Side-chain changes in a minibinder designed against a DUF3717 protein

A phenylalanine on a loop beside a mostly helical surface marks the site studied here. The target is a DUF3717 domain-containing protein from the Burkholderia cepacia complex, possibly a single domain of it, and the binder is a helical minibinder of 77 residues. All structures are predictions, and all effects on binding are computed from them rather than measured.

Target sequence: MEYTLTDIENAINFWRNKQDSGEDFKLCKPARALAEPYTLMFMNRRERIRADELTLEQQAAMDGARKPPG

Starting binder sequence: SFRLLYKRLVEKLIEYLKENGIEVSEEIIEALKNPKSSSKEVVELIEKQGLHNSRLKLAIIVFVEVIHDIKKEEEEQ

Predicted structure:
């Protein structure tokens, strides 16, 4: 299973929408966990990352970041 | 262990801002280097220049938080 950079971006934004605003734009724990693969993919111009390259915490953050129900 | 990554992150963010038409002032550079600056303060400095790109905003928030975390750990050592 692979995720695109856009998939990572969407997951980070999902978690940002659930956190309390006003903590100096600090990322909540699941969003911060995804910041690592995001920055590495961005810096190395990677468009895709395999799910098995993620830590368990990062994979859980991706699993929990689902499209909101309509 | 992020020391090489820190320098590359700062350089990459500056390149990305310039590619998107953002002027990278000395004030922005100093805020990136100062771990006591919040990511909100850095974002606000950049947004004053007319930032209206949501992908750019996300990149700034994420990169700045990682950069500041690395710098904070160095100062606590």
């Amino acid at each position: 299973m692979e995720y695109t950079l856009t998939d990572i971006e969407n997951a980070i934004n999902f978690w940002r929408n659930k956190q309390d605003s006003g903590e100096d734009f600090k990322l909540c724990k699941p969003a911060r966990a995804l910041a690592e693969p995001y920055t590495l993919m961005f810096m190395n111009r990677r468009e895709r990352i395999r799910a098995d390259e993620l830590t368990l915490e990062q994979q859980a953050a991706m699993d929990g970041a689902r499209k909101p129900p309509g | 262990s992020f020391r090489l990554l820190y320098k590359r992150l700062v350089e990459k963010l500056i390149e990305y801002l310039k590619e998107n038409g953002i002027e990278v002032s000395e004030e922005i550079i100093e805020a990136l280097k100062n771990p006591k600056s919040s990511s909100k303060e850095v974002v606000e400095l950049i947004e004053k220049q007319g930032l209206h790109n949501s992908r750019l905003k996300l990149a700034i928030i994420v990169f700045v938080e990682v950069i500041h975390d690395i710098k904070k750990e160095e100062e606590e050592q």

In the starting model, binder helix 4 runs across the site from target Glu9 to Arg32, helix 1 lies against target Phe42 and Met43, and helix 3 meets the loop at target Phe25. All mutations are in the binder. Each mutant is made from, and compared with, the working design, meaning the best design so far.

In silico, the affinity of the p.Tyr16Leu, p.Arg55Gln, p.Leu58Glu mutant falls far below that of the working design. Previously, binder Tyr16 touches target Phe42, Arg55 forms a salt bridge with target Glu9, and Leu58 covers target Glu9, Ile12 and Asn13. The mutant cannot be placed reliably, so its contacts are unknown. Removing a positive charge and adding a negative one near Glu9 is plausibly costly, but no mutation is isolated.

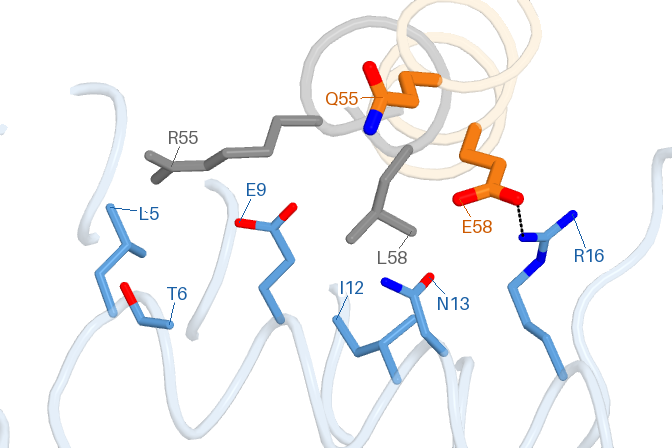
Binder p.Leu58Glu and p.Arg55Gln near target Glu9, Ile12 and Asn13, with old side chains gray, new ones orange and target residues blue. Each close-up shows one of several predicted models, with close polar atoms joined by dashes; some don't hold up in repeat predictions, and the text doesn't count them.

Applied together, p.Lys12Phe and p.Val66Tyr yield a binder predicted to be tighter. In helix 1, Phe12 keeps the lysine's contacts with target Phe42 and Met43 while removing a positive charge near target Arg45. In helix 4, Val66 only grazes the target, whereas Tyr66 spreads over target Ala35, Glu36, Thr39 and Leu40. Relieved repulsion and a better-covered surface may both contribute. Both mutations enter the working design.

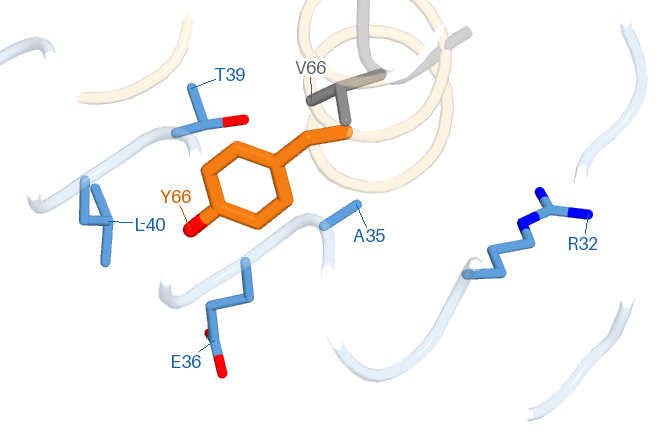
Binder p.Val66Tyr beside target Ala35, Glu36, Thr39 and Leu40.

With p.Phe63Glu, predicted binding goes down. Binder Phe63, in helix 4, rests against target Tyr38, Thr39 and Phe42. The glutamate gains a hydrogen bond to Thr39 and still reaches Phe42, but loses Tyr38. The new bond apparently does not repay the exchange of a ring for a charge between aromatic neighbours.

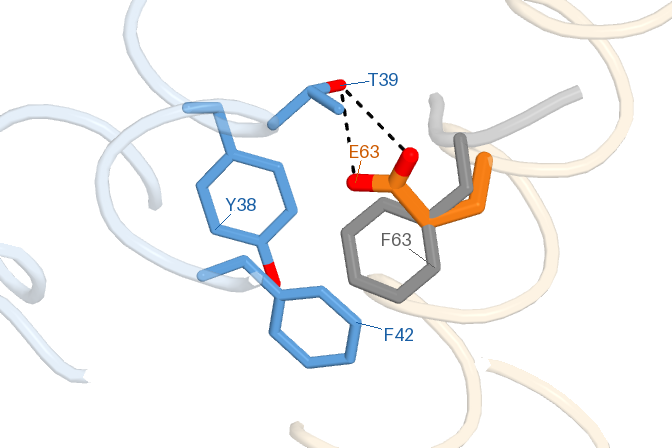
Binder p.Phe63Glu beside target Tyr38, Thr39 and Phe42.

The binder is next changed by p.Tyr66Trp, and predicted binding is impaired. Tryptophan meets the same target residues as tyrosine, while binder Lys40 loses touch with target Asp24. The larger ring may shift the binder slightly, but the local contacts do not explain the result.

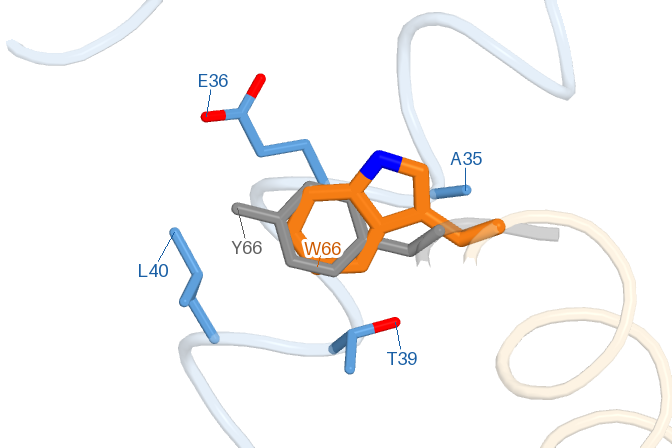
Binder p.Tyr66Trp beside target Ala35, Glu36, Thr39 and Leu40.

The modelled complex suggests that p.Ile61Trp with p.Val62Trp greatly loosens binding. Binder Ile61 lies against Phe25 and Leu27 of the target loop, and Val62 sits among target Ile12, Ala35 and Tyr38. Trp61 trades Leu27 for Arg16, and Trp62 leaves its hollow for Leu27. Binder Phe63 also loses target Tyr38. The paired rings seem too bulky for the middle of helix 4.

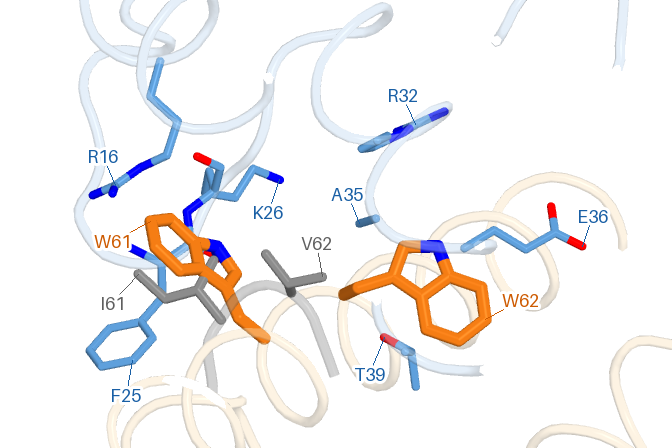
Binder p.Val62Trp and p.Ile61Trp near target Arg16, Phe25 and Ala35.

For the p.Leu9Met, p.Arg55Gln mutant, computed affinity declines sharply. In helix 1, Met9 keeps the leucine's contact with target Met43 and adds Thr39. Gln55, however, gives up the salt bridge to target Glu9 and finds no lasting partner, and binder Ala59 and Phe63 lose target Tyr38. The missing charge pair is a likely cause, although the methionine cannot be excluded.

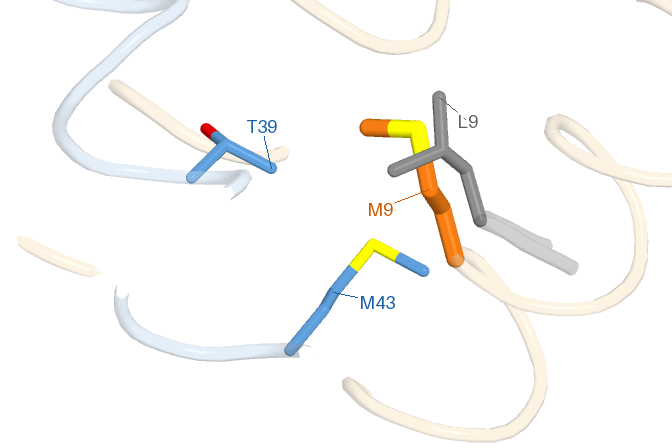
Binder p.Leu9Met beside target Thr39 and Met43.

Introducing p.Arg8Phe and p.Tyr16Met yields a binder predicted to be looser. Binder Arg8 only brushes target Met43 and Asn44, and Phe8 likewise just reaches Met43. Met16 retains the tyrosine's contact with target Phe42. Helix 4 even gains contacts with target Phe42 and Met43, so the contacts leave the decline unexplained.

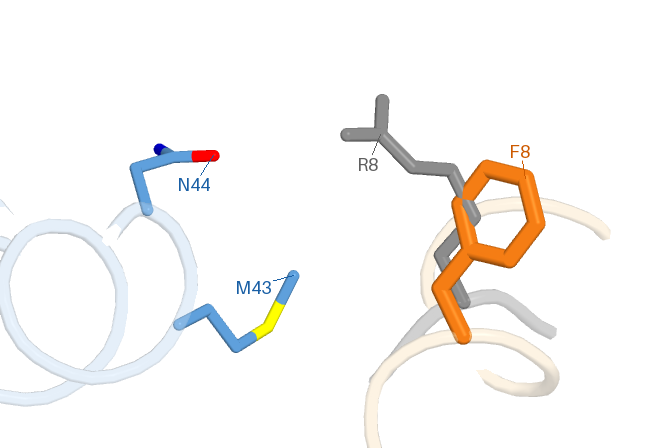
Binder p.Arg8Phe beside target Met43 and Asn44.

With p.Leu58Ile, predicted binding stays about level. Binder Leu58 now touches target Glu9 and Arg16, and isoleucine keeps only Arg16. This helix 4 position appears to tolerate a differently branched aliphatic side chain of equal size. The working design retains leucine.

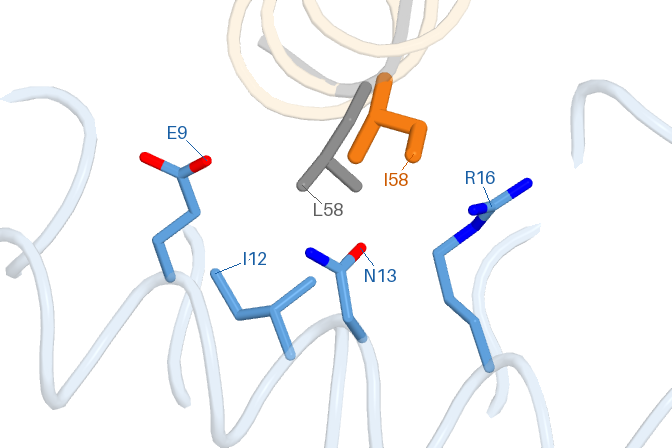
Binder p.Leu58Ile near target Glu9, Ile12, Asn13 and Arg16.

When p.Arg8Phe is combined with p.Phe63His, predicted binding is impaired. This time Phe8 settles against target Met43. His63 holds target Thr39 and Phe42 but, like the glutamate, loses Tyr38. A smaller, more polar ring may suit this aromatic patch poorly, though the two effects are not separated.

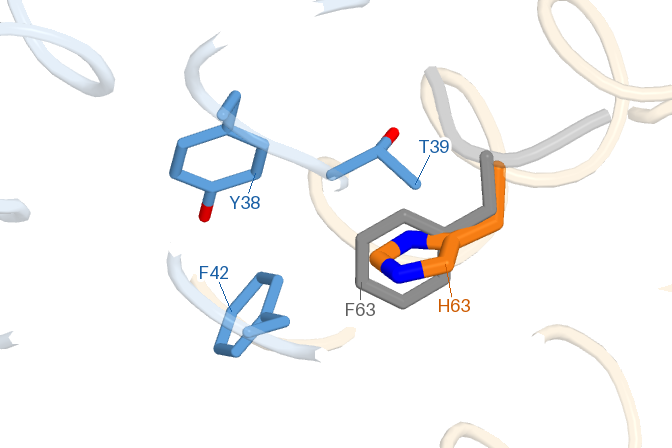
Binder p.Phe63His beside target Tyr38, Thr39 and Phe42.

Modelling suggests that p.Leu58Tyr with p.Tyr66His loosens binding. Tyr58 keeps target Arg16 and loses Glu9, a loss already tolerated with isoleucine. His66 still meets target Ala35, Glu36 and Thr39 but falls short of Leu40. Either the added bulk at position 58 or the shorter reach at position 66 could be responsible.

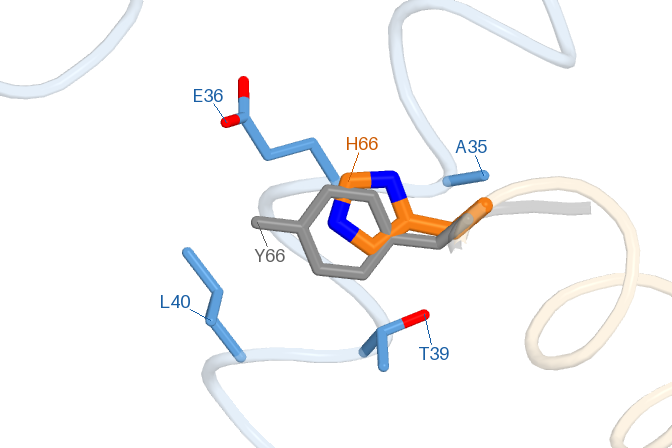
Binder p.Tyr66His beside target Ala35, Glu36, Thr39 and Leu40.

In silico, the p.Val62Ile, p.Phe63Ile mutant has lower affinity than the working design. Ile62 preserves the valine's contacts with target Ile12, Ala35 and Tyr38, whereas Ile63 loses the phenylalanine's contact with Tyr38. This points tentatively to position 63, where being hydrophobic may not be enough.

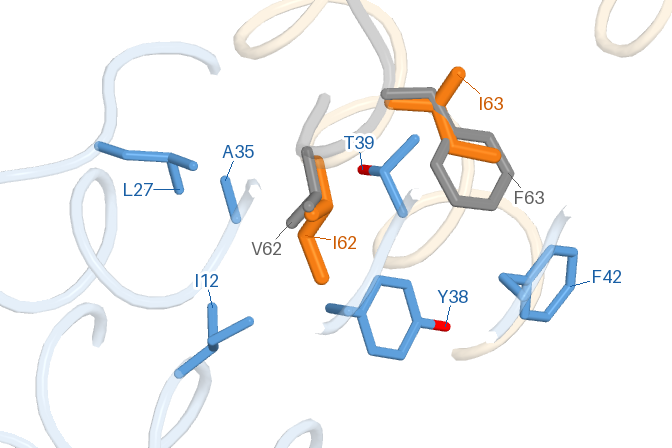
Binder p.Val62Ile and p.Phe63Ile near target Ile12, Ala35, Tyr38 and Phe42.

Together, p.Leu9Pro and p.Glu44Lys yield a looser binder in the prediction. Pro9 still touches target Met43, but proline lacks a backbone amide hydrogen and may distort helix 1. In helix 3, Lys44 abandons the glutamate's contact with target Phe25, and binder Lys40 parts from target Asp24. Either change could matter.

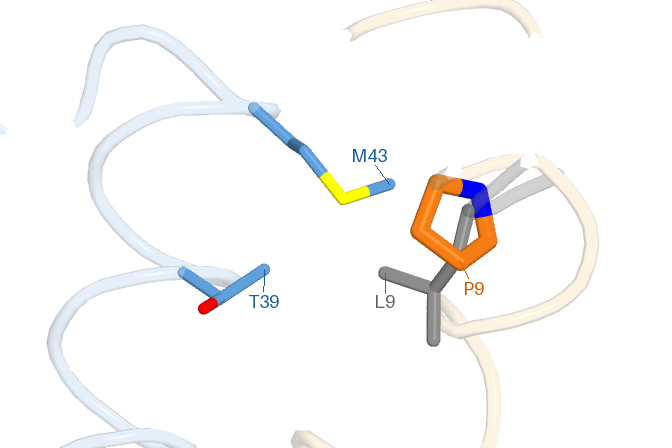
Binder p.Leu9Pro beside target Thr39 and Met43.

With p.Phe12Asp, predicted binding drops steeply. The aspartate keeps target Met43 but loses Phe42, and binder Phe63 comes away from both target Tyr38 and Phe42. Although binder Leu13 and Ala59 move against Phe42, a short, charged side chain seems unable to cover this hydrophobic patch as the ring does.

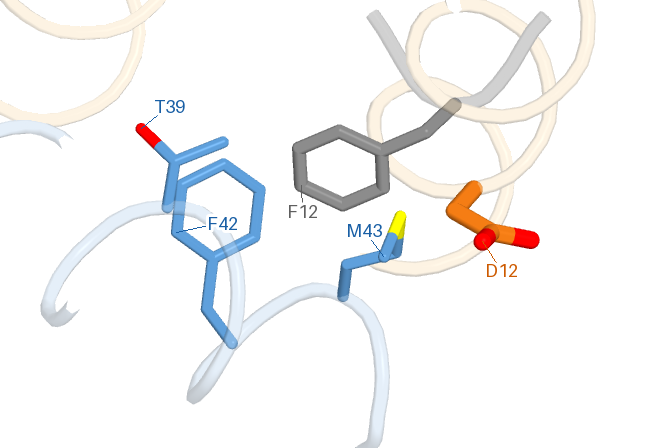
Binder p.Phe12Asp beside target Thr39, Phe42 and Met43.

The binder is then changed by p.Ile61Tyr, p.Phe63Gln and p.Glu65Val, and a severe impairment is predicted. Tyr61 exchanges target Phe25 for Arg16, Gln63 loses target Tyr38 and only skims Thr39 and Phe42, and Val65 touches target Leu27 as the glutamate does. Weaker contact with both the loop and the aromatic patch probably contributes.

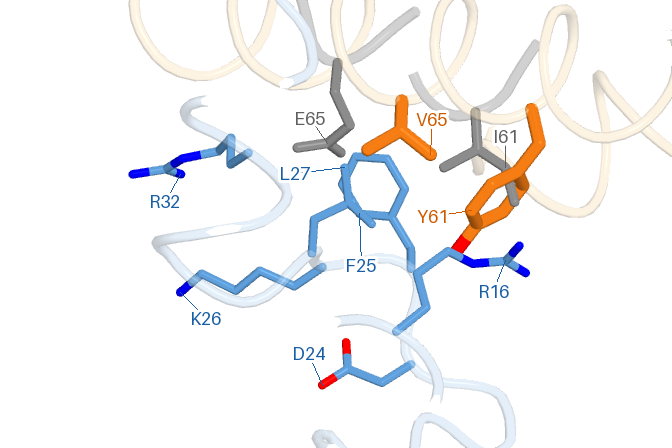
Binder p.Ile61Tyr and p.Glu65Val near target Arg16, Phe25 and Leu27.

The modelled complex indicates that p.Arg8Glu with p.Phe63Tyr loosens binding considerably. Glu8 loses the arginine's light contact with target Met43 and Asn44. Tyr63 retains only target Thr39, giving up both Tyr38 and Phe42. There may be no room for its hydroxyl, but the charge reversal at position 8 could share the blame.

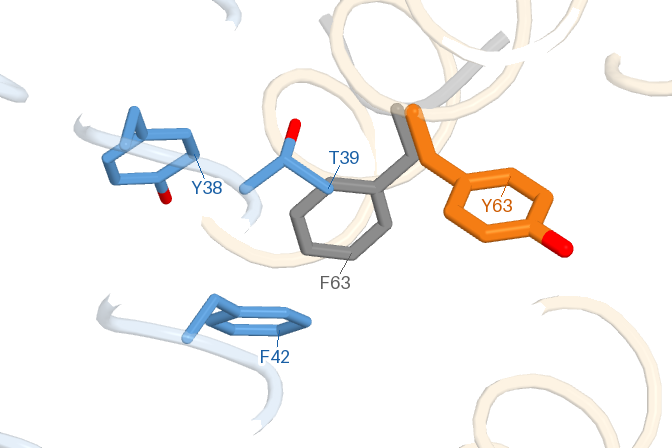
Binder p.Phe63Tyr beside target Tyr38, Thr39 and Phe42.

The computed affinity of the p.Glu65Asn mutant improves over the working design. Binder Glu65, in helix 4, leans on target Leu27. Asparagine keeps that contact and adds a hydrogen bond to the backbone of target Phe25. Loops often leave backbone groups unpaired, and a short, neutral amide that can both donate and accept hydrogen bonds plausibly suits them. Asn65 is carried forward.

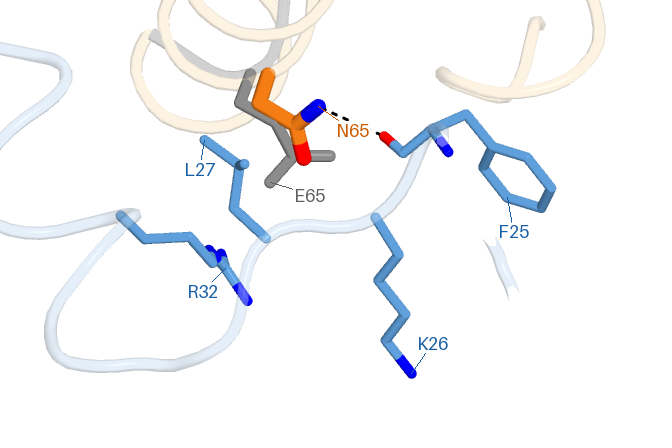
Binder p.Glu65Asn beside target Phe25, Lys26, Leu27 and Arg32.

Applied to this design, p.Ser39Pro, p.Val42Ile and p.Val62Ile yield a binder predicted to be tighter. In helix 3, Pro39 lightly meets target Asp24 and Phe25, where serine has no lasting contact, and position 42 stays clear of the target. Ile62 brings one more carbon to the hollow formed by target Ile12, Ala35 and Tyr38. Binder Lys40 regains target Asp24, and Lys57 reaches target Phe25. Closer fit at the loop or in the hollow may explain the gain, and all three mutations are kept.

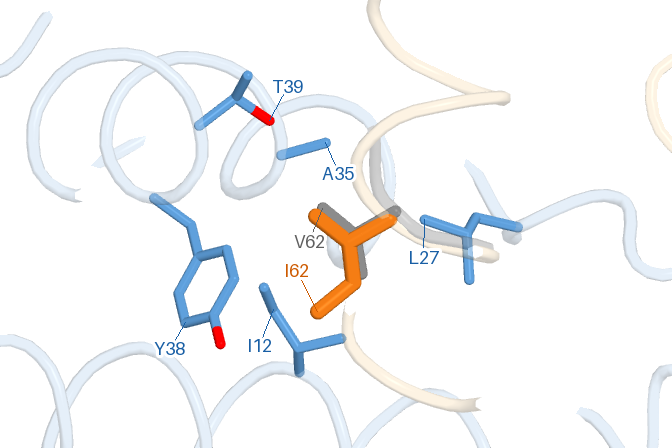
Binder p.Val62Ile near target Ile12, Leu27, Ala35 and Tyr38.

With p.Glu44Asp and p.Tyr66Ile, predicted binding goes far down. Position 44 only grazes target Phe25 with either acid. Ile66 keeps target Ala35 and Glu36 but loses Thr39 and Leu40, making its shorter reach the likelier cause.

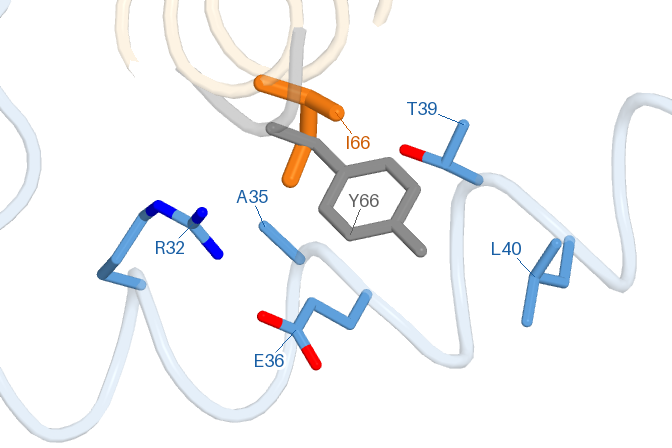
Binder p.Tyr66Ile beside target Ala35, Glu36, Thr39 and Leu40.

The best design overall carries p.Lys12Phe, p.Ser39Pro, p.Val42Ile, p.Val62Ile, p.Glu65Asn and p.Val66Tyr. It is predicted to bind far better than the starting design, and its interface is modelled with confidence.

Final binder sequence: SFRLLYKRLVEFLIEYLKENGIEVSEEIIEALKNPKSSPKEIVELIEKQGLHNSRLKLAIIIFVNYIHDIKKEEEEQ

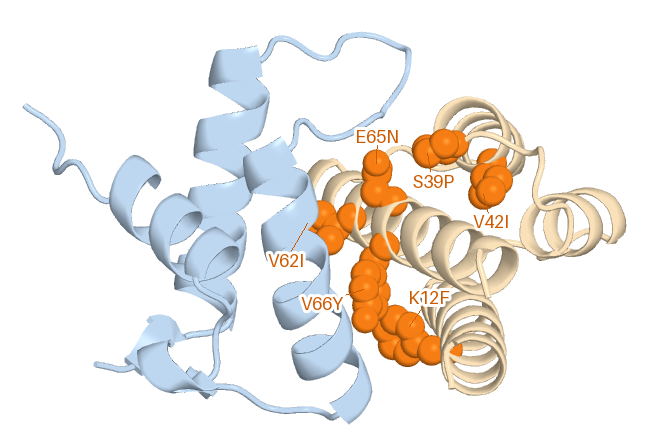
The whole final complex, with the target pale blue, the binder pale orange and side chains that differ from the start shown as orange spheres.

The predictions favor a hydrophobic interface, carried mainly by binder helix 4, with polar contacts at its edges. Binder Phe12 and Phe63 cover the target patch of Tyr38, Phe42 and Met43, and every mutant replacing either phenylalanine fares worse. Binder Tyr66 spans target Ala35 to Leu40, where neither tryptophan nor the shorter side chains tried match it. Medium aliphatic residues suit binder positions 58, 61 and 62, the last facing target Ile12, Ala35 and Tyr38. The target loop favors a small amide at binder position 65, which in the final model hydrogen-bonds to the backbone of Phe25 and Leu27. Binder Arg55 and Asp69 pair with target Glu9 and Arg32, although Asp69 is never varied.

The predictions disfavor acidic residues at binder positions 12 and 63 and tryptophan at 66. With less certainty, because these changes come in combinations, they also disfavor large rings at positions 58, 61 and 62, proline within helix 1, and loss of the positive charge facing target Glu9.